The target, a DUF2262 domain-containing protein from Rhodopirellula, poses a problem of mixed chemistry. Its site combines a sheet bearing acidic and aromatic side chains, neighbouring loops, and a partly nonpolar helix, so a binder must pair charges in one region while covering hydrophobic surface in another.

Target sequence: MRWMDHALDESIRRIKTPIQVSSVAGLGELRQFADRWEIELCPDAPHLSIIAPTISIDAPDEGPTPEQLDLIRQLPQQYASIESRIREELQSYFADMGAPEDYETVNFGSVDAHILSPDDEIDLEVWYSSIPEHGYMGYSVCLRDWKVHEIYGGD

Starting binder, an 88-residue minibinder: MENLVFKKVKANKPLLRIEMEMIALIEEGADAALVEITPPEDTEKSKKRLKRAVVRLERFAEEFPDYELDVWGDEDGNYLLLLRRKPQ

The predicted pose of the binder on its target:
């Protein structure tokens, strides 16, 4: 108990309950938290099934910009058009790390999307996680204007 | 006597190491674990990356309904995570 009391004295608990909830026509439920924004896409919204329907947004204090929401609207079409390039970039990244594995056969069990701040060099991050049988590997593909800007991940 | 574990982790660029640590702790039968995570660099880029990774980790923890994950953050971008087995 002493170590727990010490650790908690110097920290700020994150609030898991949204401060505010609203709706974005054609997309879904927008939630504001103390430290982030999220949107939960409704079933009728255009979305790729391989990408989780809860998308985090690094929005201004007043909420997501129209440009940030437009990225979410474009995601199904634009992702399909760049997916082969993303795969090529990931395979090149794996080779540069000195991992001789064939990542074409890696089963990515989940893919998450994060919309970045208007002030950032990138505007979209797509996070790829492998399934347990592939060791829970995770990689971030950072995009700007639907082009791969950077990949990070691995250990 | 409870099975308590304390770990300090420097966040690297994939945070799946932390998820693997949580799974290992659960498989070892830990009743509670405290994990301290710090960004690898004192930059806004590094802090923002850690913040997004913690959001993903909170969603991942929902796959383990017998456990509860509590998260604390400070103004320097550090996080404390407390994973606890729920009472039966």
């Amino acid at each position: 108990m002493r170590w727990m009391d010490h650790a908690l004295d110097e920290s700020i608990r994150r609030i898991k309950t949204p401060i505010q909830v609203s709706s974005v026509a054609g997309l879904g439920e927008l939630r504001q938290f103390a430290d982030r924004w999220e949107i939960e896409l409704c079933p009728d919204a255009p979305h790729l099934s391989i990408i989780a329907p809860t998308i985090s947004i690094d929005a201004p204090d007043e909420g997501p910009t129209p440009e940030q929401l437009d990225l979410i609207r474009q995601l199904p079409q634009q992702y399909a058009s760049i997916e082969s390039r993303i795969r090529e970039e990931l395979q090149s990244y794996f080779a540069d790390m000195g991992a001789p594995e064939d990542y074409e056969t890696v089963n990515f069990g989940s893919v998450d999307a994060h919309i970045l701040s208007p002030d950032d060099e990138i505007d979209l991050e797509v996070w790829y996680s492998s399934i347990p049988e592939h060791g829970y590997m995770g990689y971030s593909v950072c995009l700007r204007d639907w082009k791969v800007h950077e990949i990070y991940g691995g250990d | 006597m409870e099975n308590l574990v304390f770990k300090k982790v420097k966040a690297n660029k994939p945070l799946l190491r932390i998820e693997m640590e949580m799974i290992a702790l659960i498989e070892e039968g830990a009743d509670a674990a405290l994990v301290e995570i710090t960004p690898p660099e004192d930059t806004e880029k590094s802090k923002k990356r850690l913040k997004r990774a913690v959001v993903r980790l909170e969603r991942f923890a929902e796959e383990f309904p017998d456990y509860e994950l509590d998260v604390w953050g400070d103004e320097d971008g550090n996080y404390l995570l407390l994973l606890r087995r729920k009472p039966q």

Initially, the binder's second helix lays lysines and arginines across the target's sheet, its first helix meets the loop around target Tyr136, and its strands face the target's N-terminal helix. All structures and outcomes described here come from computational modelling of the interface, and none is measured.

## Isoleucine at position 4

With leucine 4 to isoleucine, the variant's predicted affinity is maintained. In the binder's first strand, Leu4 has no persistent target contact, whereas Ile4 rests against target Trp3. Binder Met20 meanwhile loses target Tyr136, which may offset the gain. The starting design remains the best so far.

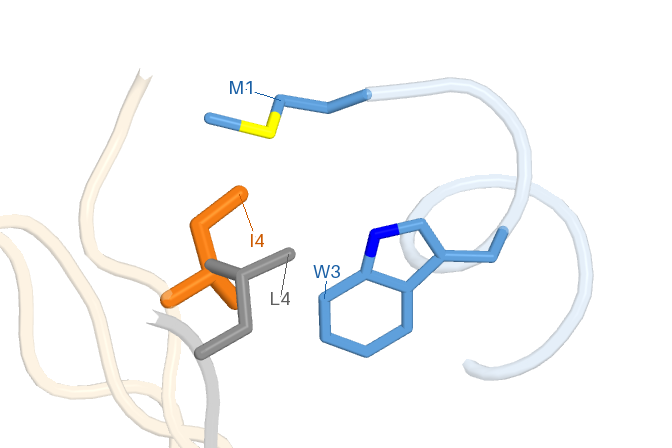
Leucine 4 to isoleucine near target Met1 and Trp3, with the old side chain gray, the new one orange and target residues blue. Only one of the repeated predictions is pictured each time, with dashes for its possible hydrogen bonds; the description keeps to bonds found in a majority of the models.

## Lysine at position 4

The leucine 4 to lysine variant brings neither gain nor loss in modelled binding and is set aside. Lys4 also reaches target Trp3, plausibly through its methylene groups, and binder Glu58 gains contact with target Lys16. Position 4 appears to tolerate quite different side chains.

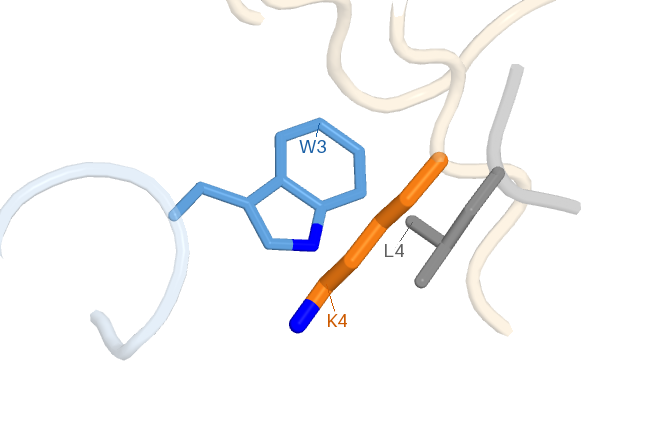
Leucine 4 to lysine beside target Trp3.

## Positions 49 and 56

Where arginine 49 to lysine and arginine 56 to alanine are made in the second helix, predicted affinity falls. Lys49 keeps the salt bridge to target Glu150 but loses Tyr152. Ala56 is too short to preserve the arginine's hydrogen bond to target His114, salt bridge to Glu125 or contact with Trp127. That looks the greater loss, although the two replacements are not separated.

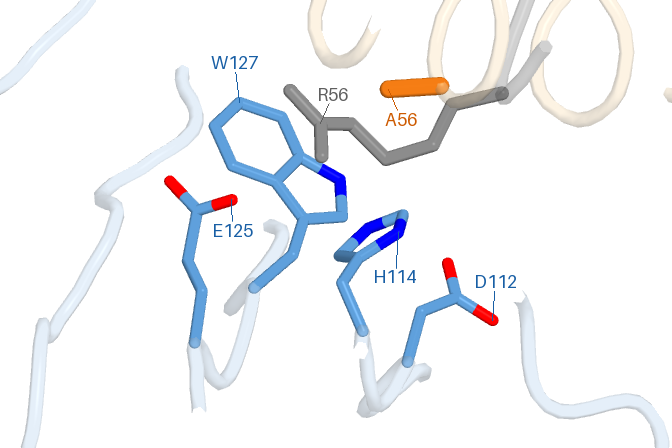
Arginine 56 to alanine with target Asp112, His114, Glu125 and Trp127.

## Positions 52 and 56

Computed affinity after arginine 52 to serine and arginine 56 to lysine stands far below that of the best design so far, and no reliable binding arrangement emerges. Both arginines originally pair with target Glu125, and Arg52 also lies against target His114 and Leu116. Serine lacks the reach and charge, and lysine the flat guanidinium group, so together they may undo this polar cluster.

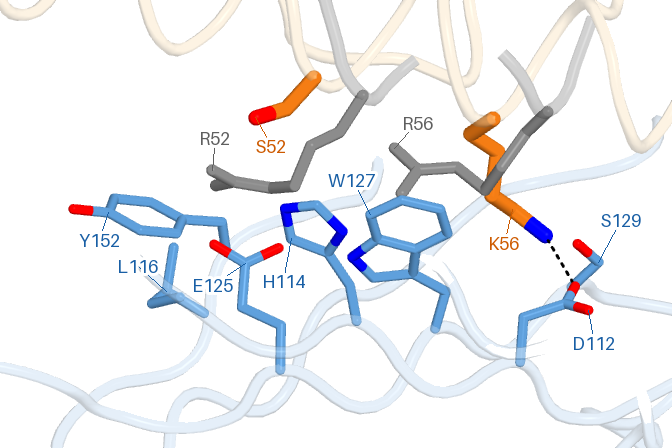
Arginine 52 to serine and arginine 56 to lysine near target His114, Leu116, Glu125 and Trp127.

## Tyrosine 56 with leucine 58

For arginine 56 to tyrosine with glutamate 58 to leucine, predicted affinity is essentially unchanged. Tyr56 lies against target Asp112 and Trp127 and hydrogen-bonds to Glu125, so a polar aromatic can apparently assume much of the arginine's role. Leu58 meets target Ile15, where glutamate only grazed target Lys16 and Arg36. Some contacts from the binder's first helix lapse, and the variant is not retained.

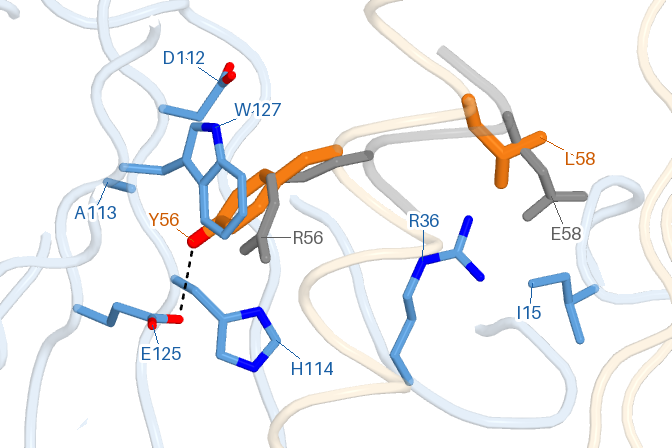
Arginine 56 to tyrosine and glutamate 58 to leucine with target Ile15, Asp112, Glu125 and Trp127.

## Positions 16 and 17

Leucine 16 to arginine with arginine 17 to lysine offers no net change in expected binding and is not adopted. In the first helix, Leu16 covers target Tyr136, Met137 and Gly138, whereas Arg16 keeps only Met137. Lys17 gives up the salt bridge to target Asp155. The contacts do not explain why these losses cost so little.

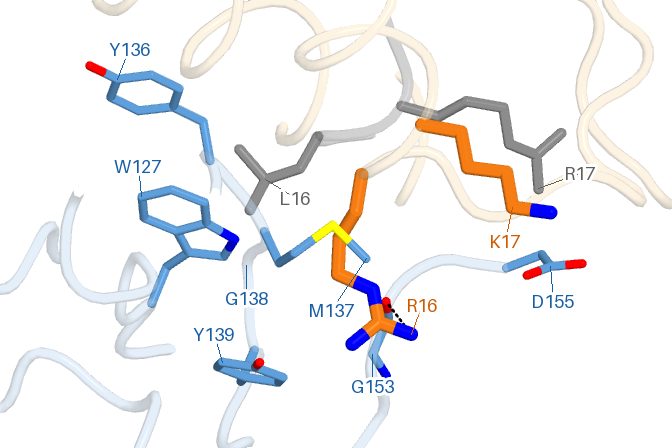
Leucine 16 to arginine and arginine 17 to lysine near target Tyr136, Met137, Gly138 and Asp155.

## Position 34

Where leucine 34 to methionine is made, modelled affinity is preserved. Either side chain extends from the binder's second strand to target Trp3, suggesting that a flexible nonpolar group serves about as well as a branched one. Leucine stays.

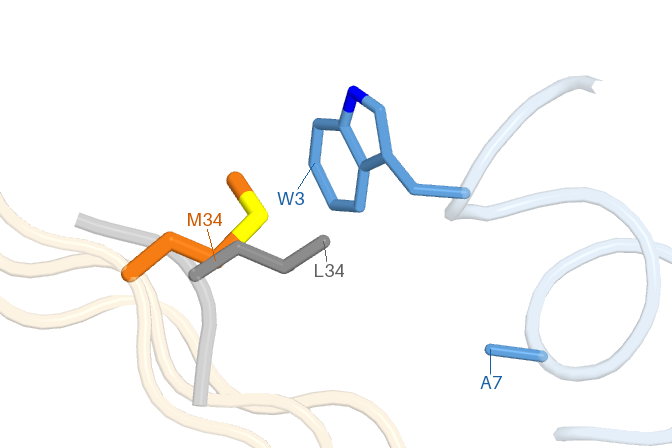
Leucine 34 to methionine beside target Trp3 and Ala7.

## Positions 69 and 70

After leucine 69 to glutamine and aspartate 70 to tryptophan, predicted affinity lies below that of the best design so far. The third strand loses its backbone hydrogen bond from Leu69 to target Lys16, and Gln69 only brushes target Ile12. Trp70 finds target Leu8 and Ser11, where aspartate only skimmed Lys16, but the binder shifts and its Leu34, Lys51 and Arg59 each lose an interaction. The new contacts seem to come at the expense of the overall fit.

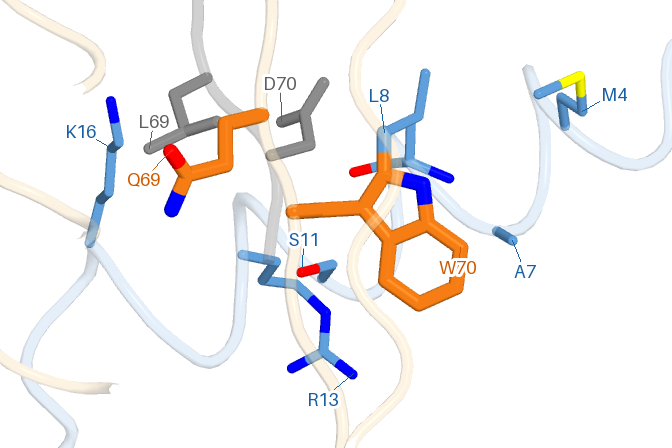
Leucine 69 to glutamine and aspartate 70 to tryptophan with target Leu8, Ser11 and Lys16.

## Positions 52 and 80

With arginine 52 to lysine and leucine 80 to phenylalanine, computed affinity decreases sharply, and the binder cannot be placed with confidence. Lysine may not reproduce the arginine's fit against target His114 and Glu125, while phenylalanine in the fourth strand may crowd target Ala7, which Leu80 touches. Either or both could be responsible.

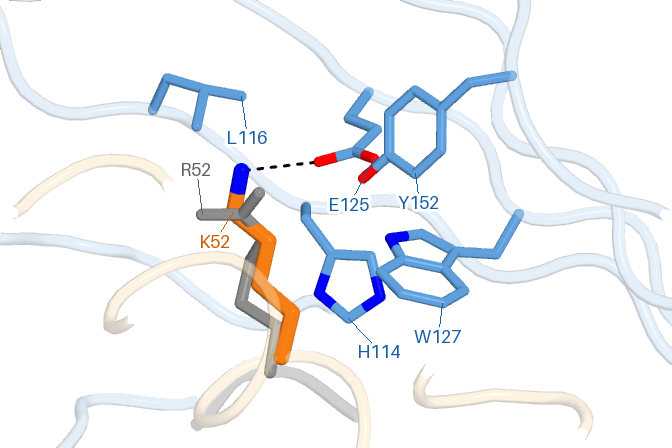
Arginine 52 to lysine near target His114, Leu116, Glu125 and Trp127.

## Positions 54 and 71

The variant combining valine 54 to glutamate and valine 71 to aspartate is dropped, as it is predicted to bind far worse and yields no trustworthy complex. Val54, in the second helix, has no lasting target contact, and Val71, in the third strand, only grazes target Arg13 and Arg14. Lost contacts therefore explain little; the new charges may instead disturb the binder's own hydrophobic packing.

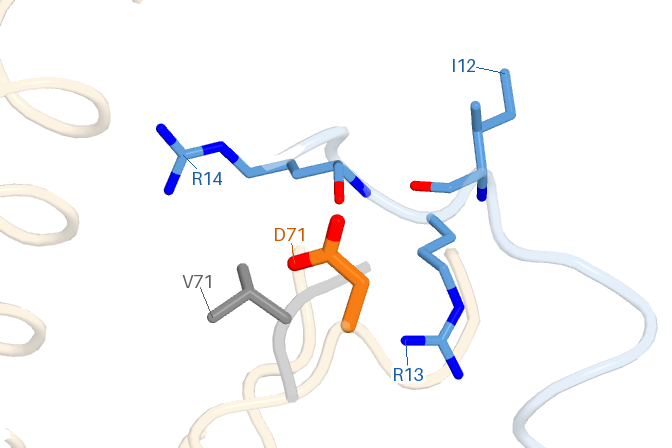
Valine 71 to aspartate near target Ile12, Arg13 and Arg14, with the variant laid onto the earlier design's pose.

## Tyrosine 56 with proline 58

Where arginine 56 to tyrosine is paired with glutamate 58 to proline, expected affinity drops steeply, leaving the binder's placement uncertain. Tyr56 is tolerated alongside Leu58, so the comparison implicates proline. Glu58 scarcely engages the target, but proline lacks a backbone amide hydrogen and probably distorts the helix that presents the binder's charged residues.

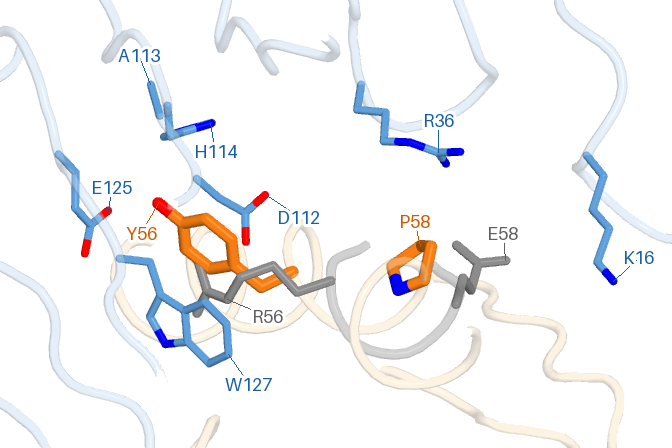
Arginine 56 to tyrosine and glutamate 58 to proline near target Lys16, Arg36, Glu125 and Trp127.

## Histidine at position 80

Predicted affinity after leucine 80 to histidine stands below that of the best design so far, still the starting sequence. His80 loses the contact with target Ala7, and the binder shifts, parting its Lys51, Val55 and Trp72 from target Asp35, Arg36 and Arg13, respectively. A rigid, polar ring seems poorly suited to this nonpolar spot.

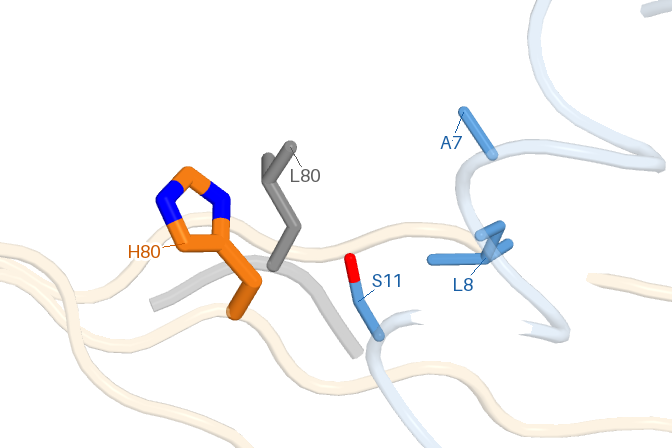
Leucine 80 to histidine beside target Ala7, Leu8 and Ser11.

## Position 55

With valine 55 to isoleucine, predicted affinity increases. Val55 touches only target Arg36, whereas Ile55 retains that contact and extends to target Ser56 and His114. The extra methylene probably fills spare room between the second helix and the sheet without disturbing nearby salt bridges. This variant becomes the best design so far, and Ile55 is carried forward.

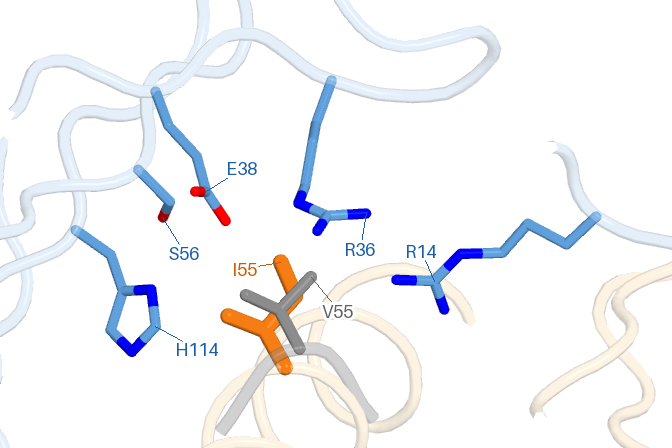
Valine 55 to isoleucine among target Arg36, Ser56 and His114.

## Position 86

Lysine 86 to arginine neither helps nor harms computed binding relative to the Ile55 design, and is not kept. Neither side chain engages the target from this loop near the binder's C terminus, consistent with a conservative replacement outside the interface.

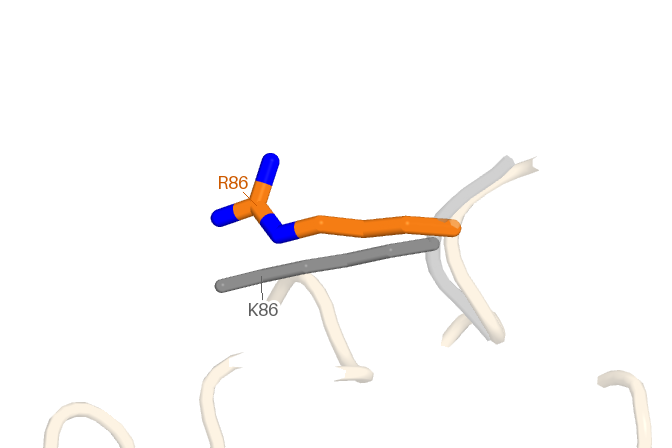
Lysine 86 to arginine, with no target residue close enough to be drawn.

## Positions 4 and 16

Where leucine 4 to isoleucine and leucine 16 to arginine are added to the Ile55 design, predicted affinity climbs. Ile4 meets target Met1 and Trp3, which Leu4 does not hold. Leu16 only skims target Tyr136 and Gly138 in this background, whereas Arg16 lies against Trp127 and Tyr136, aromatic surfaces that suit a guanidinium group. Binder Pro14 also gains target Tyr136 and Met137, although binder Ile23 loses Tyr136.

Both replacements appeared earlier without benefit, Ile4 alone and Arg16 with Lys17, so context seems to matter and neither can take sole credit. Both are carried forward in the new best design so far.

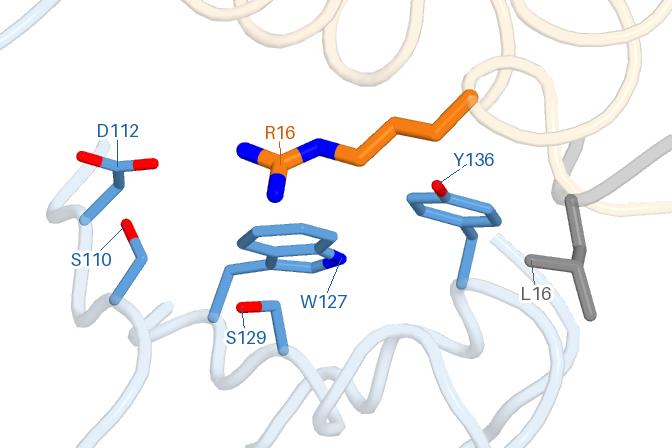
Leucine 16 to arginine near target Trp127 and Tyr136, with the old binder laid onto the new pose.

## Positions 19 and 60

Modelled affinity after glutamate 19 to alanine and phenylalanine 60 to tryptophan stands level with that of the best design so far. Position 19, in the first helix, makes no sustained target contact with either residue. Trp60 meets target Tyr136 just as Phe60 does, so the larger ring finds no new partner. Neither replacement is retained.

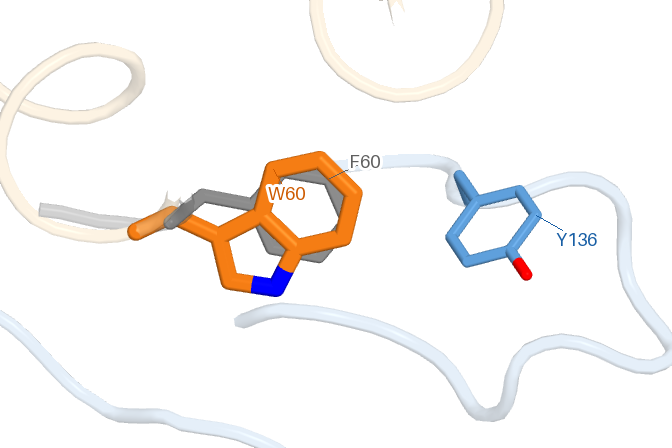
Phenylalanine 60 to tryptophan beside target Tyr136.

## The resulting design

The best design overall carries Ile4, Arg16 and Ile55. It is predicted to bind far better than the starting design, with a confidently modelled interface.

Final sequence: MENIVFKKVKANKPLRRIEMEMIALIEEGADAALVEITPPEDTEKSKKRLKRAVIRLERFAEEFPDYELDVWGDEDGNYLLLLRRKPQ

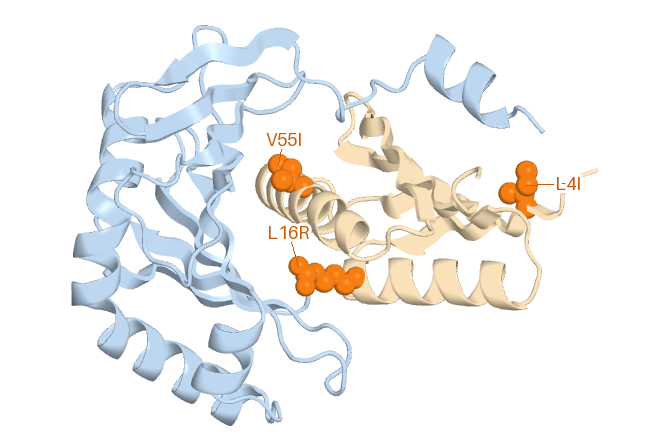
The whole final complex, with the target pale blue, the binder pale orange and side chains that differ from the start as orange spheres.

The predictions favor an intact, basic second helix facing the target's acidic groups. Binder Arg52 and Arg56 pair with target Glu125, Lys45 and Arg49 with Glu150, Lys48 with Asp120, Lys51 with Asp58, and Arg59 with Glu38 and Asp112. Arginine is the safest choice at 52 and 56, although tyrosine at 56 is tolerated alongside Leu58. Position 55 prefers isoleucine to valine against target Arg36 and Ser56.

Around this core, the models favor covering target Tyr136 with binder Pro14, Arg16, Met20 and an aromatic residue at 60. At the target's N-terminal helix they favor Ile4, in company with Arg16, and retain the binder's Trp72 and Leu80, with the backbone of Leu69 bonded to target Lys16. They argue against proline at 58 and histidine at 80, and against paired replacements that remove the second helix's arginines, put acids at 54 and 71, or place glutamine and tryptophan at 69 and 70.